# Substitutions in a minibinder against a plasmid stabilization protein

The target is a plasmid stabilization protein, or possibly one domain of it: MPQVIVTEDAAQGLERCRQFLAAKAPEAAKRAGQAIERQFLLLETAPDIGRPFPEMPELRELVIAFGDSGYVALYHHEPTADAVYVLAFRHQKEAGN

Its site is a largely hydrophobic patch of strands and loops with a charged rim. The starting binder has 63 residues: NDDPEFFDLLFEFLDIMRNEDPDDPKTREKLREILRKLKEGDFSPENQWLVDLHIKTIEKTLQ

Folding the sequences together gives this model.
């Protein structure tokens, strides 16, 4: 099973999302964190579950539904290193603009 | 460094390729602007491989 590695940029995105939600709805922030953790655990057993980008097949997008919105993780599955690198994480937001 | 801006540009590019026609002149202008910003930016060495891949991909799309 590949190891899921969260890069510094992805970790900063995760913390930003946690802080934003926790400021408004702390119990929802806890549930969001659990949903995100469950999805990252799935990458250990199903690293190809995320949607690939045909133009950049090195990248996949994992959409994590939560409430009326959700989150997006960009990741790279590197089979030769037996690893999944989570490269970026952000709120799936269209309503912000 | 410009790493947060790089990921904003990457997400924008991926949304464009998912939702827009790459032969549309307005779309192509958006791609050229992203490409310009990627080439002018200063990004960390650990992300440079992805920056280079992003540049190469946009250039191929604009061929």
């Amino acid at each position: 099973m590949p190891q899921v590695i969260v890069t510094e940029d992805a970790a900063q995105g995760l913390e930003r999302c946690r802080q934003f939600l926790a400021a408004k709805a702390p119990e929802a922030a806890k549930r969001a964190g659990q949903a995100i953790e469950r999805q990252f655990l799935l990458l250990e057993t199903a690293p190809d579950i995320g949607r690939p980008f045909p133009e950049m097949p090195e990248l996949r997008e994992l959409v994590i539904a939560f409430g009326d919105s959700g989150y997006v993780a960009l990741y790279h599955h590197e089979p030769t290193a037996d690893a999944v690198y989570v490269l970026a994480f952000r709120h799936q937001k269209e309503a912000g603009n | 460094n410009d790493d947060p801006e790089f990921f904003d540009l990457l997400f924008e590019f991926l949304d464009i390729m998912r939702n827009e026609d790459p032969d549309d002149p307005k779309t192509r202008e958006k791609l050229r602007e992203i490409l310009r910003k990627l080439k002018e930016g200063d990004f960390s060495p650990e992300n440079q491989w992805l920056v280079d891949l992003h540049i190469k991909t946009i250039e191929k799309t604009l061929q």

Binder helices 1 and 3 cover target strand residues Val72, Leu74, Leu87 and Ala88 and loop residues Phe53, Met56 and Leu59. The target's rim includes Glu8, Asp9, Glu55, Glu58, Glu61, Arg51 and Arg90. All structures and outcomes here are predicted, not measured.

Each mutant is made from the baseline, the best design so far, and compared with it. Residues are the binder's unless marked as the target's.

## Phe11 to Trp, Glu46 to Arg

Q: In helix 1, Phe11 rests on target Val72, Leu74, Ala88 and Arg90. In helix 3, Glu46 lies near target Glu8 and Asp9. What do a larger ring and a reversed charge do?

A: Predicted affinity rises, and this becomes the baseline. Trp11 keeps the same partners, while Arg46 forms salt bridges with both acids. Fuller packing and relief of repulsion may each contribute.

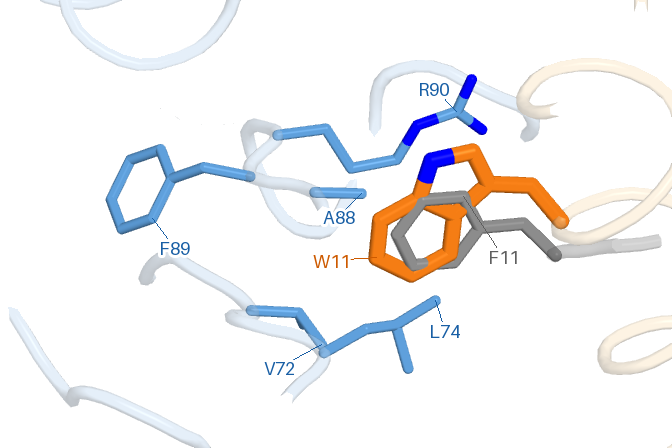
Phe11 (old, gray) to Trp (new, orange), with target Val72, Leu74, Ala88, Phe89 and Arg90 in blue. In every panel, a dashed line is a polar contact in that particular model; the text counts only contacts that most of the models share.

## Asp3 to Arg, Arg18 to Glu

Q: On helix 1, Asp3 sits near target Asp9, and Arg18 pairs with target Glu61 beside target Arg51. What if both charges flip?

A: The calculation disfavors this mutant. Arg3 finds no lasting partner, and Glu18 faces target Glu61, probably trading attraction for repulsion.

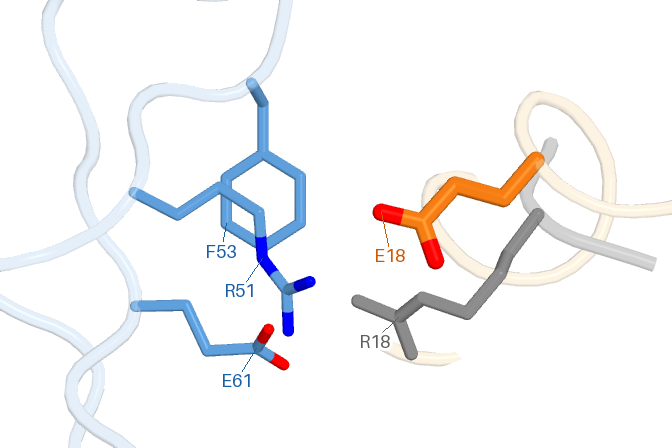
Arg18 to Glu, with target Arg51, Phe53 and Glu61.

## Met17 to Lys, Thr57 to Tyr

Q: Met17 in helix 1 touches target Glu55, and Thr57 in helix 3 touches target Glu55 and Met56. How do lysine and tyrosine fare?

A: Predicted affinity is lower. Lys17 shifts to target Pro54 and Met56, and Tyr57 hydrogen-bonds to target Glu58. However, Phe7 and Leu10 lose some hydrophobic contacts, which may outweigh the gains.

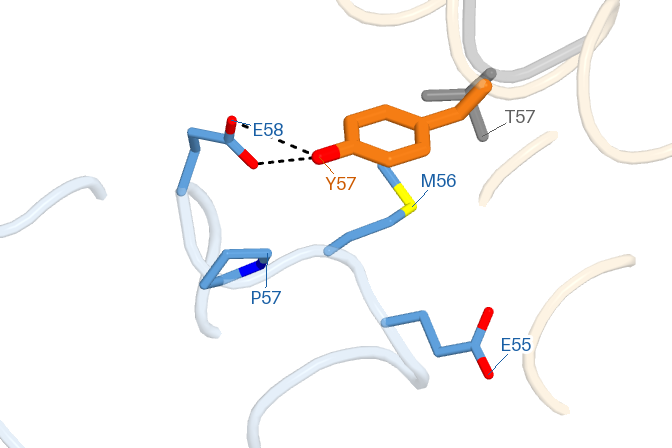
Thr57 to Tyr, with target Glu55, Met56 and Glu58.

## Met17 to Tyr, Trp49 to Met

Q: Met17 meets target Glu55, while Trp49 in helix 3 lies against target His76 and Leu87. What if one gains a ring and the other loses its own?

A: The mutant is far inferior by the score, and cannot be placed reliably on the target. Losing tryptophan's broad surface is a plausible cause, but neither substitution is tested alone.

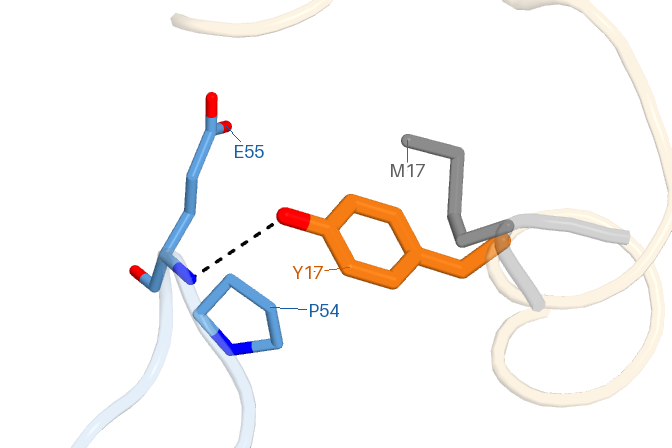
Met17 to Tyr, with target Pro54 and Glu55.

## Glu20 to Gly, Leu53 to Lys, Thr57 to Val

Q: Loop residue Glu20 has no regular target partner. On helix 3, Leu53 contacts target Met56 and Glu58, and Thr57 contacts target Glu55 and Met56. What follows these substitutions?

A: Predicted affinity falls. Val57 keeps its neighbors, while Lys53 forms a salt bridge with target Glu58 but leaves target Met56, and Trp49 loses target Leu87. The ion pair perhaps cannot repay the lost packing.

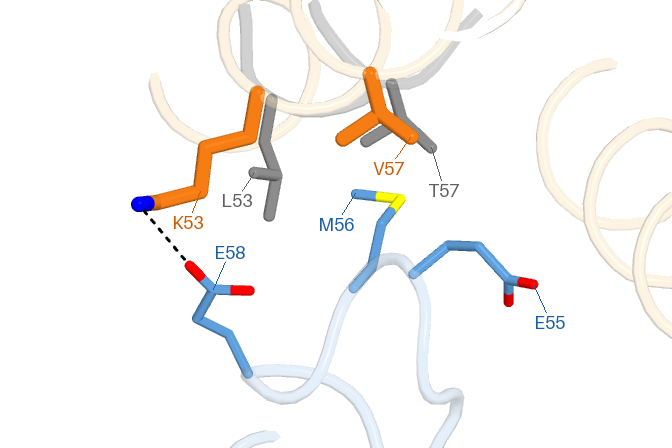
Leu53 to Lys and Thr57 to Val, with target Glu55, Met56 and Glu58.

## Phe7 to Asp, Leu14 to Ile, Leu50 to Arg

Q: On helix 1, Phe7 covers target Asp9, Leu87 and Ala88, and Leu14 covers target Phe53 and Leu74. Leu50 in helix 3 meets target Leu59. What do two charges and altered branching bring?

A: The calculation strongly disfavors them and gives no dependable complex. Burying charge against a hydrophobic surface is a likely cost.

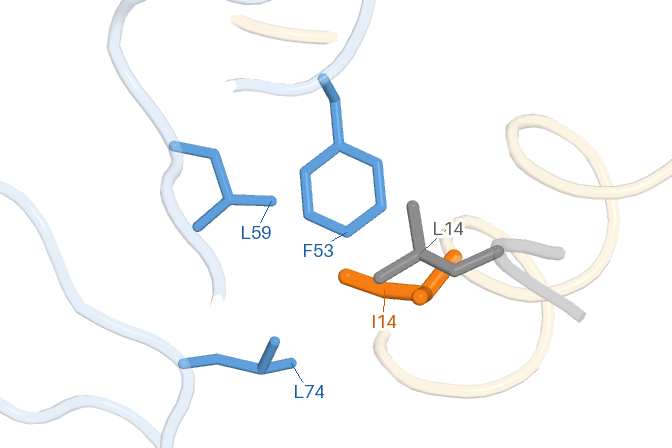
Leu14 to Ile, with target Phe53, Leu59 and Leu74.

## Arg18 to Lys, Trp49 to Tyr

Q: Arg18 pairs with target Glu61, and Trp49 touches target His76 and Leu87. What happens with two conservative substitutions?

A: Predicted affinity falls sharply. Lys18 preserves the salt bridge, but Tyr49 has no sustained contact, making the smaller ring the likelier cause.

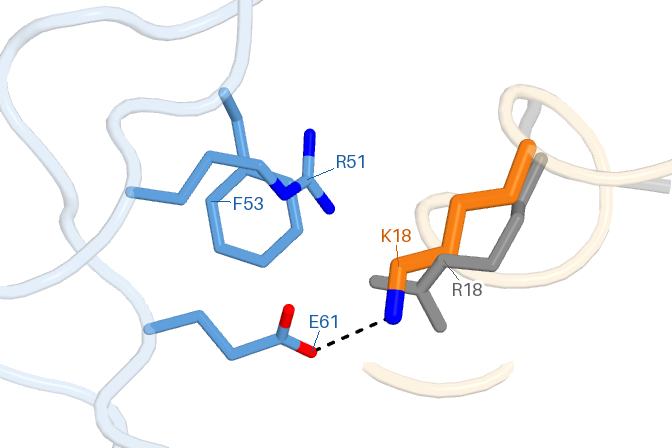
Arg18 to Lys, with target Arg51, Phe53 and Glu61.

## Asn19 to Tyr, His54 to Leu

Q: Asn19 in helix 1 has no settled contact, and His54 in helix 3 only grazes target Met56. How do more hydrophobic residues compare?

A: The mutant is superior by the score and becomes the baseline. Leu54 nestles against target Met56, and Tyr19 brushes target Gly96 and Asn97. The added packing may explain the gain, which comes although Arg46 loses target Glu8.

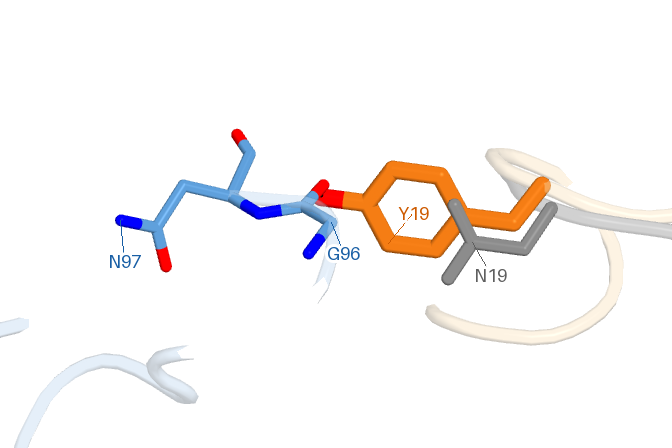
Asn19 to Tyr, with target Gly96 and Asn97.

## Leu10 to Phe, Tyr19 to Trp

Q: Leu10 in helix 1 sits among target Met56, Leu59 and Leu74, while Tyr19 skims the target's tail. What if both grow?

A: Predicted affinity is lower. Phe10 keeps those partners and Trp19 reaches target Ala95. Leu50 and Leu53 gain contacts, but Leu14 loses target Leu74 and Leu54 loses target Met56, suggesting that extra bulk displaces neighbors.

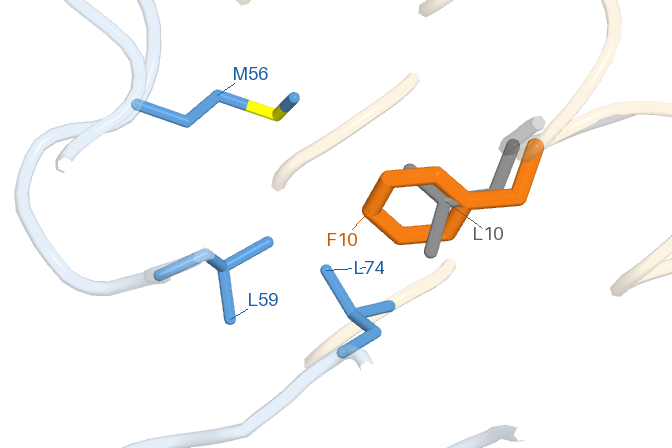
Leu10 to Phe, with target Met56, Leu59 and Leu74.

## Phe7 to Leu, Leu10 to Trp, Phe13 to Met

Q: Along helix 1, Phe7 meets target Asp9, Leu87 and Ala88, Leu10 meets target Met56, Leu59 and Leu74, and Phe13 meets target Met56. What comes of redistributing their bulk?

A: The result is far inferior by the score. No trustworthy arrangement emerges, so contacts cannot explain it, though shape may matter as well as hydrophobicity.

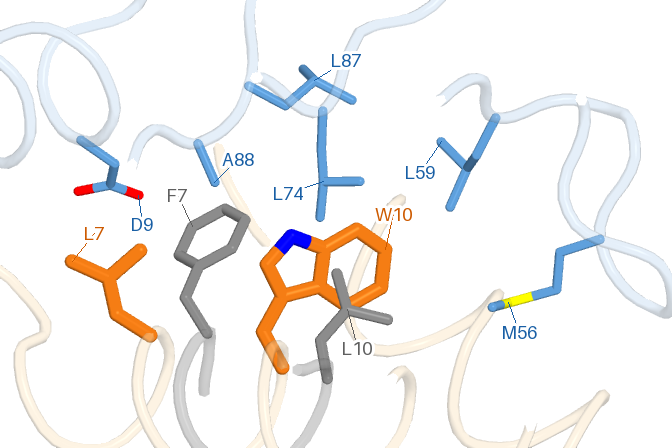
Leu10 to Trp and Phe7 to Leu, with target Asp9, Met56, Leu59, Leu74, Leu87 and Ala88.

## Asp2 to Ser, Arg18 to Lys, Ile55 to Lys

Q: Asp2 in helix 1 and Ile55 in helix 3 lack stable target contacts, while Arg18 pairs with target Glu61 near target Arg51. How does Lys18 fare in this company?

A: Predicted affinity is higher, and all three substitutions enter the baseline. Lys18 keeps the salt bridge without crowding target Arg51, while Ser2 and Lys55 stay unengaged. Less repulsion or a more positive net charge may help. This also points to Tyr49 as the earlier liability.

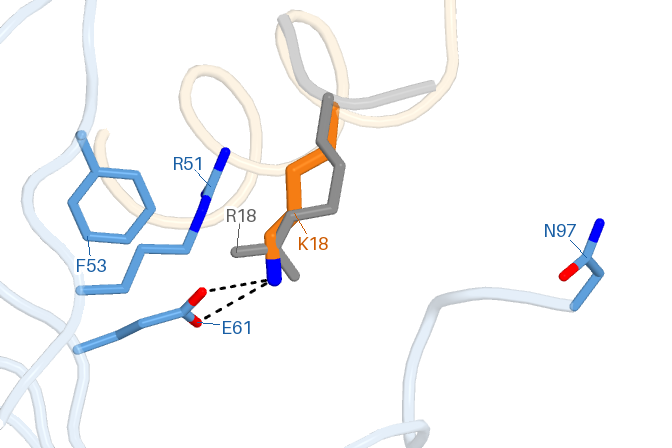
Arg18 to Lys, with target Arg51, Phe53, Glu61 and Asn97.

## Trp11 to Val, Tyr19 to Asp

Q: Trp11 now spans target Val72, Leu74, Ala88, Phe89 and Arg90, and Tyr19 has no persistent partner. What do smaller side chains do?

A: Predicted affinity falls steeply. Val11 retains only target Arg90, Phe7 loses target Ala88, and Asp19 is unengaged. Valine probably leaves the hydrophobic strands uncovered.

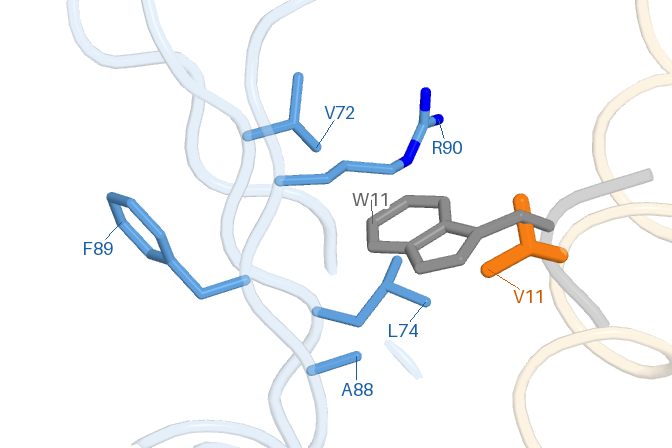
Trp11 to Val, with target Val72, Leu74, Ala88, Phe89 and Arg90.

## Asp15 to Glu, Leu50 to Lys

Q: Asp15 in helix 1 forms a salt bridge with target Arg90, and Leu50 touches target Leu59. What about a longer acid and a new positive charge?

A: The pair is strongly disfavored by the calculation. Glu15 trades the bridge for contact with target Ala95, Lys50 moves to target Leu87, and Trp11 loses target Phe89. Both the broken bridge and a charge among leucines could hurt.

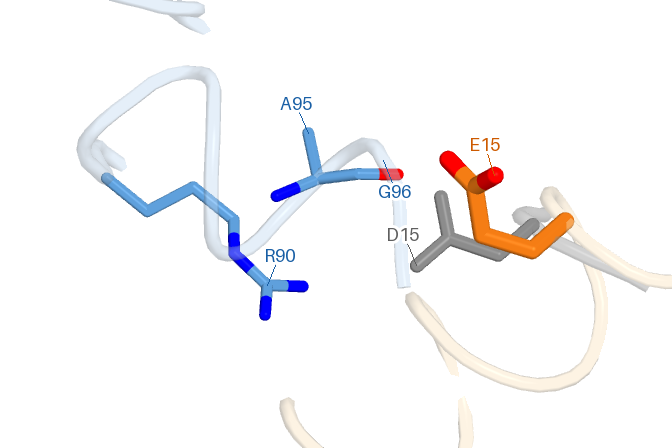
Asp15 to Glu, with target Arg90, Ala95 and Gly96.

## Glu5 to Arg, Thr61 to Val

Q: Neither Glu5 in helix 1 nor Thr61 in helix 3 consistently touches the target. Does replacing them matter?

A: Predicted affinity is about level, so the baseline stays. Val61 grazes target Glu55 and Ser2 meets target Gln12, apparently too peripheral to count.

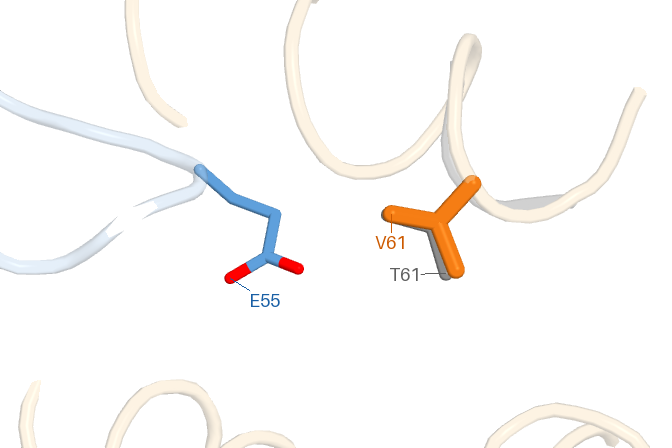
Thr61 to Val, with target Glu55.

## Leu50 to Val, Gln63 to Ala

Q: Leu50 leans on target Leu59, and terminal Gln63 has no fixed partner. What does trimming both do?

A: The calculation shows little preference, and the baseline stands. Val50 still reaches target Leu59, so a smaller hydrophobic residue seems sufficient.

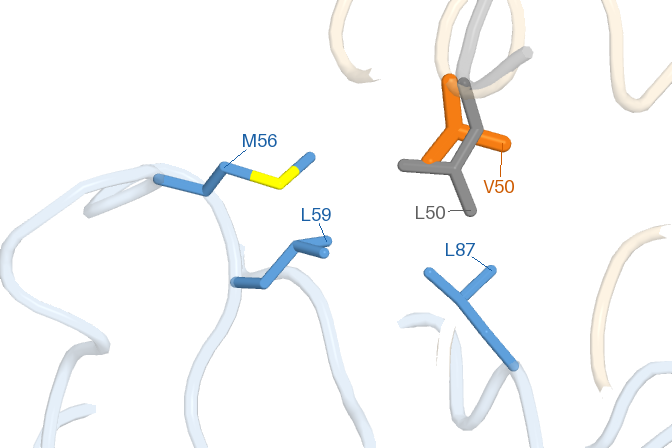
Leu50 to Val, with target Met56, Leu59 and Leu87.

## Glu5 to Arg, Glu33 to Lys, Glu40 to Ala

Q: Glu5 and the helix 2 residues Glu33 and Glu40 make no regular target contact. What does a more positive surface do?

A: Predicted affinity is essentially unchanged, and the baseline is kept. None of the new residues engages the target, suggesting that net charge alone does little.

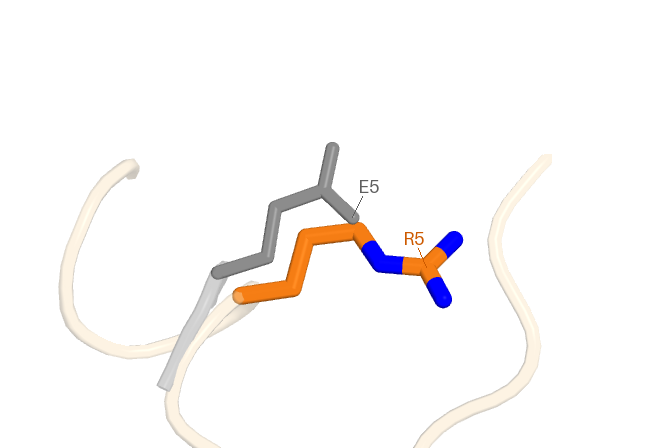
Glu5 to Arg, with no target residue near enough to draw.

## What the predictions favor

The best design carries Asp2 to Ser, Phe11 to Trp, Arg18 to Lys, Asn19 to Tyr, Glu46 to Arg, His54 to Leu and Ile55 to Lys. Its interface is modelled with confidence, and its predicted affinity is far higher than the starting binder's.

Its sequence is: NSDPEFFDLLWEFLDIMKYEDPDDPKTREKLREILRKLKEGDFSPRNQWLVDLLKKTIEKTLQ

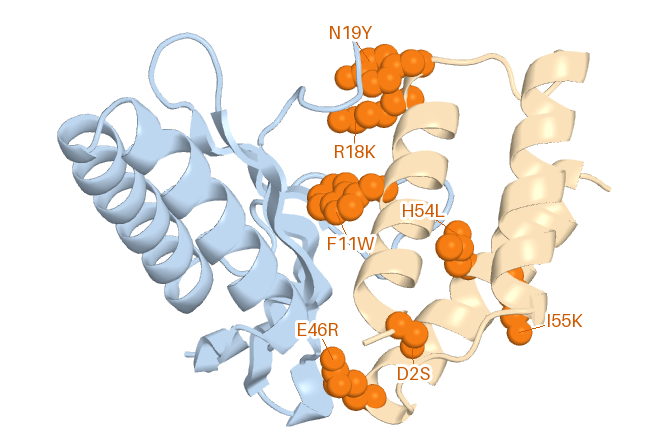
The final complex, with the target pale blue, the binder pale orange and the substituted side chains as orange spheres.

On helix 1, the predictions favor a large aromatic at position 11 over the target's strands, flanked by Phe7, Leu10, Phe13 and Leu14. On helix 3, they favor Trp49 against target His76, leucine or valine at 50 against target Leu59, and leucines at 53 and 54 against target Met56. Around the rim, they favor matched charges: Asp15 with target Arg90, Lys18 with target Glu61, and Arg46 with target Asp9.

Because the substitutions come in groups, each position's role is an inference. With that caution, the predictions argue against charges at 7, 50 or 53, an acid at 18, smaller residues at 11 or 49, and extra bulk at 10.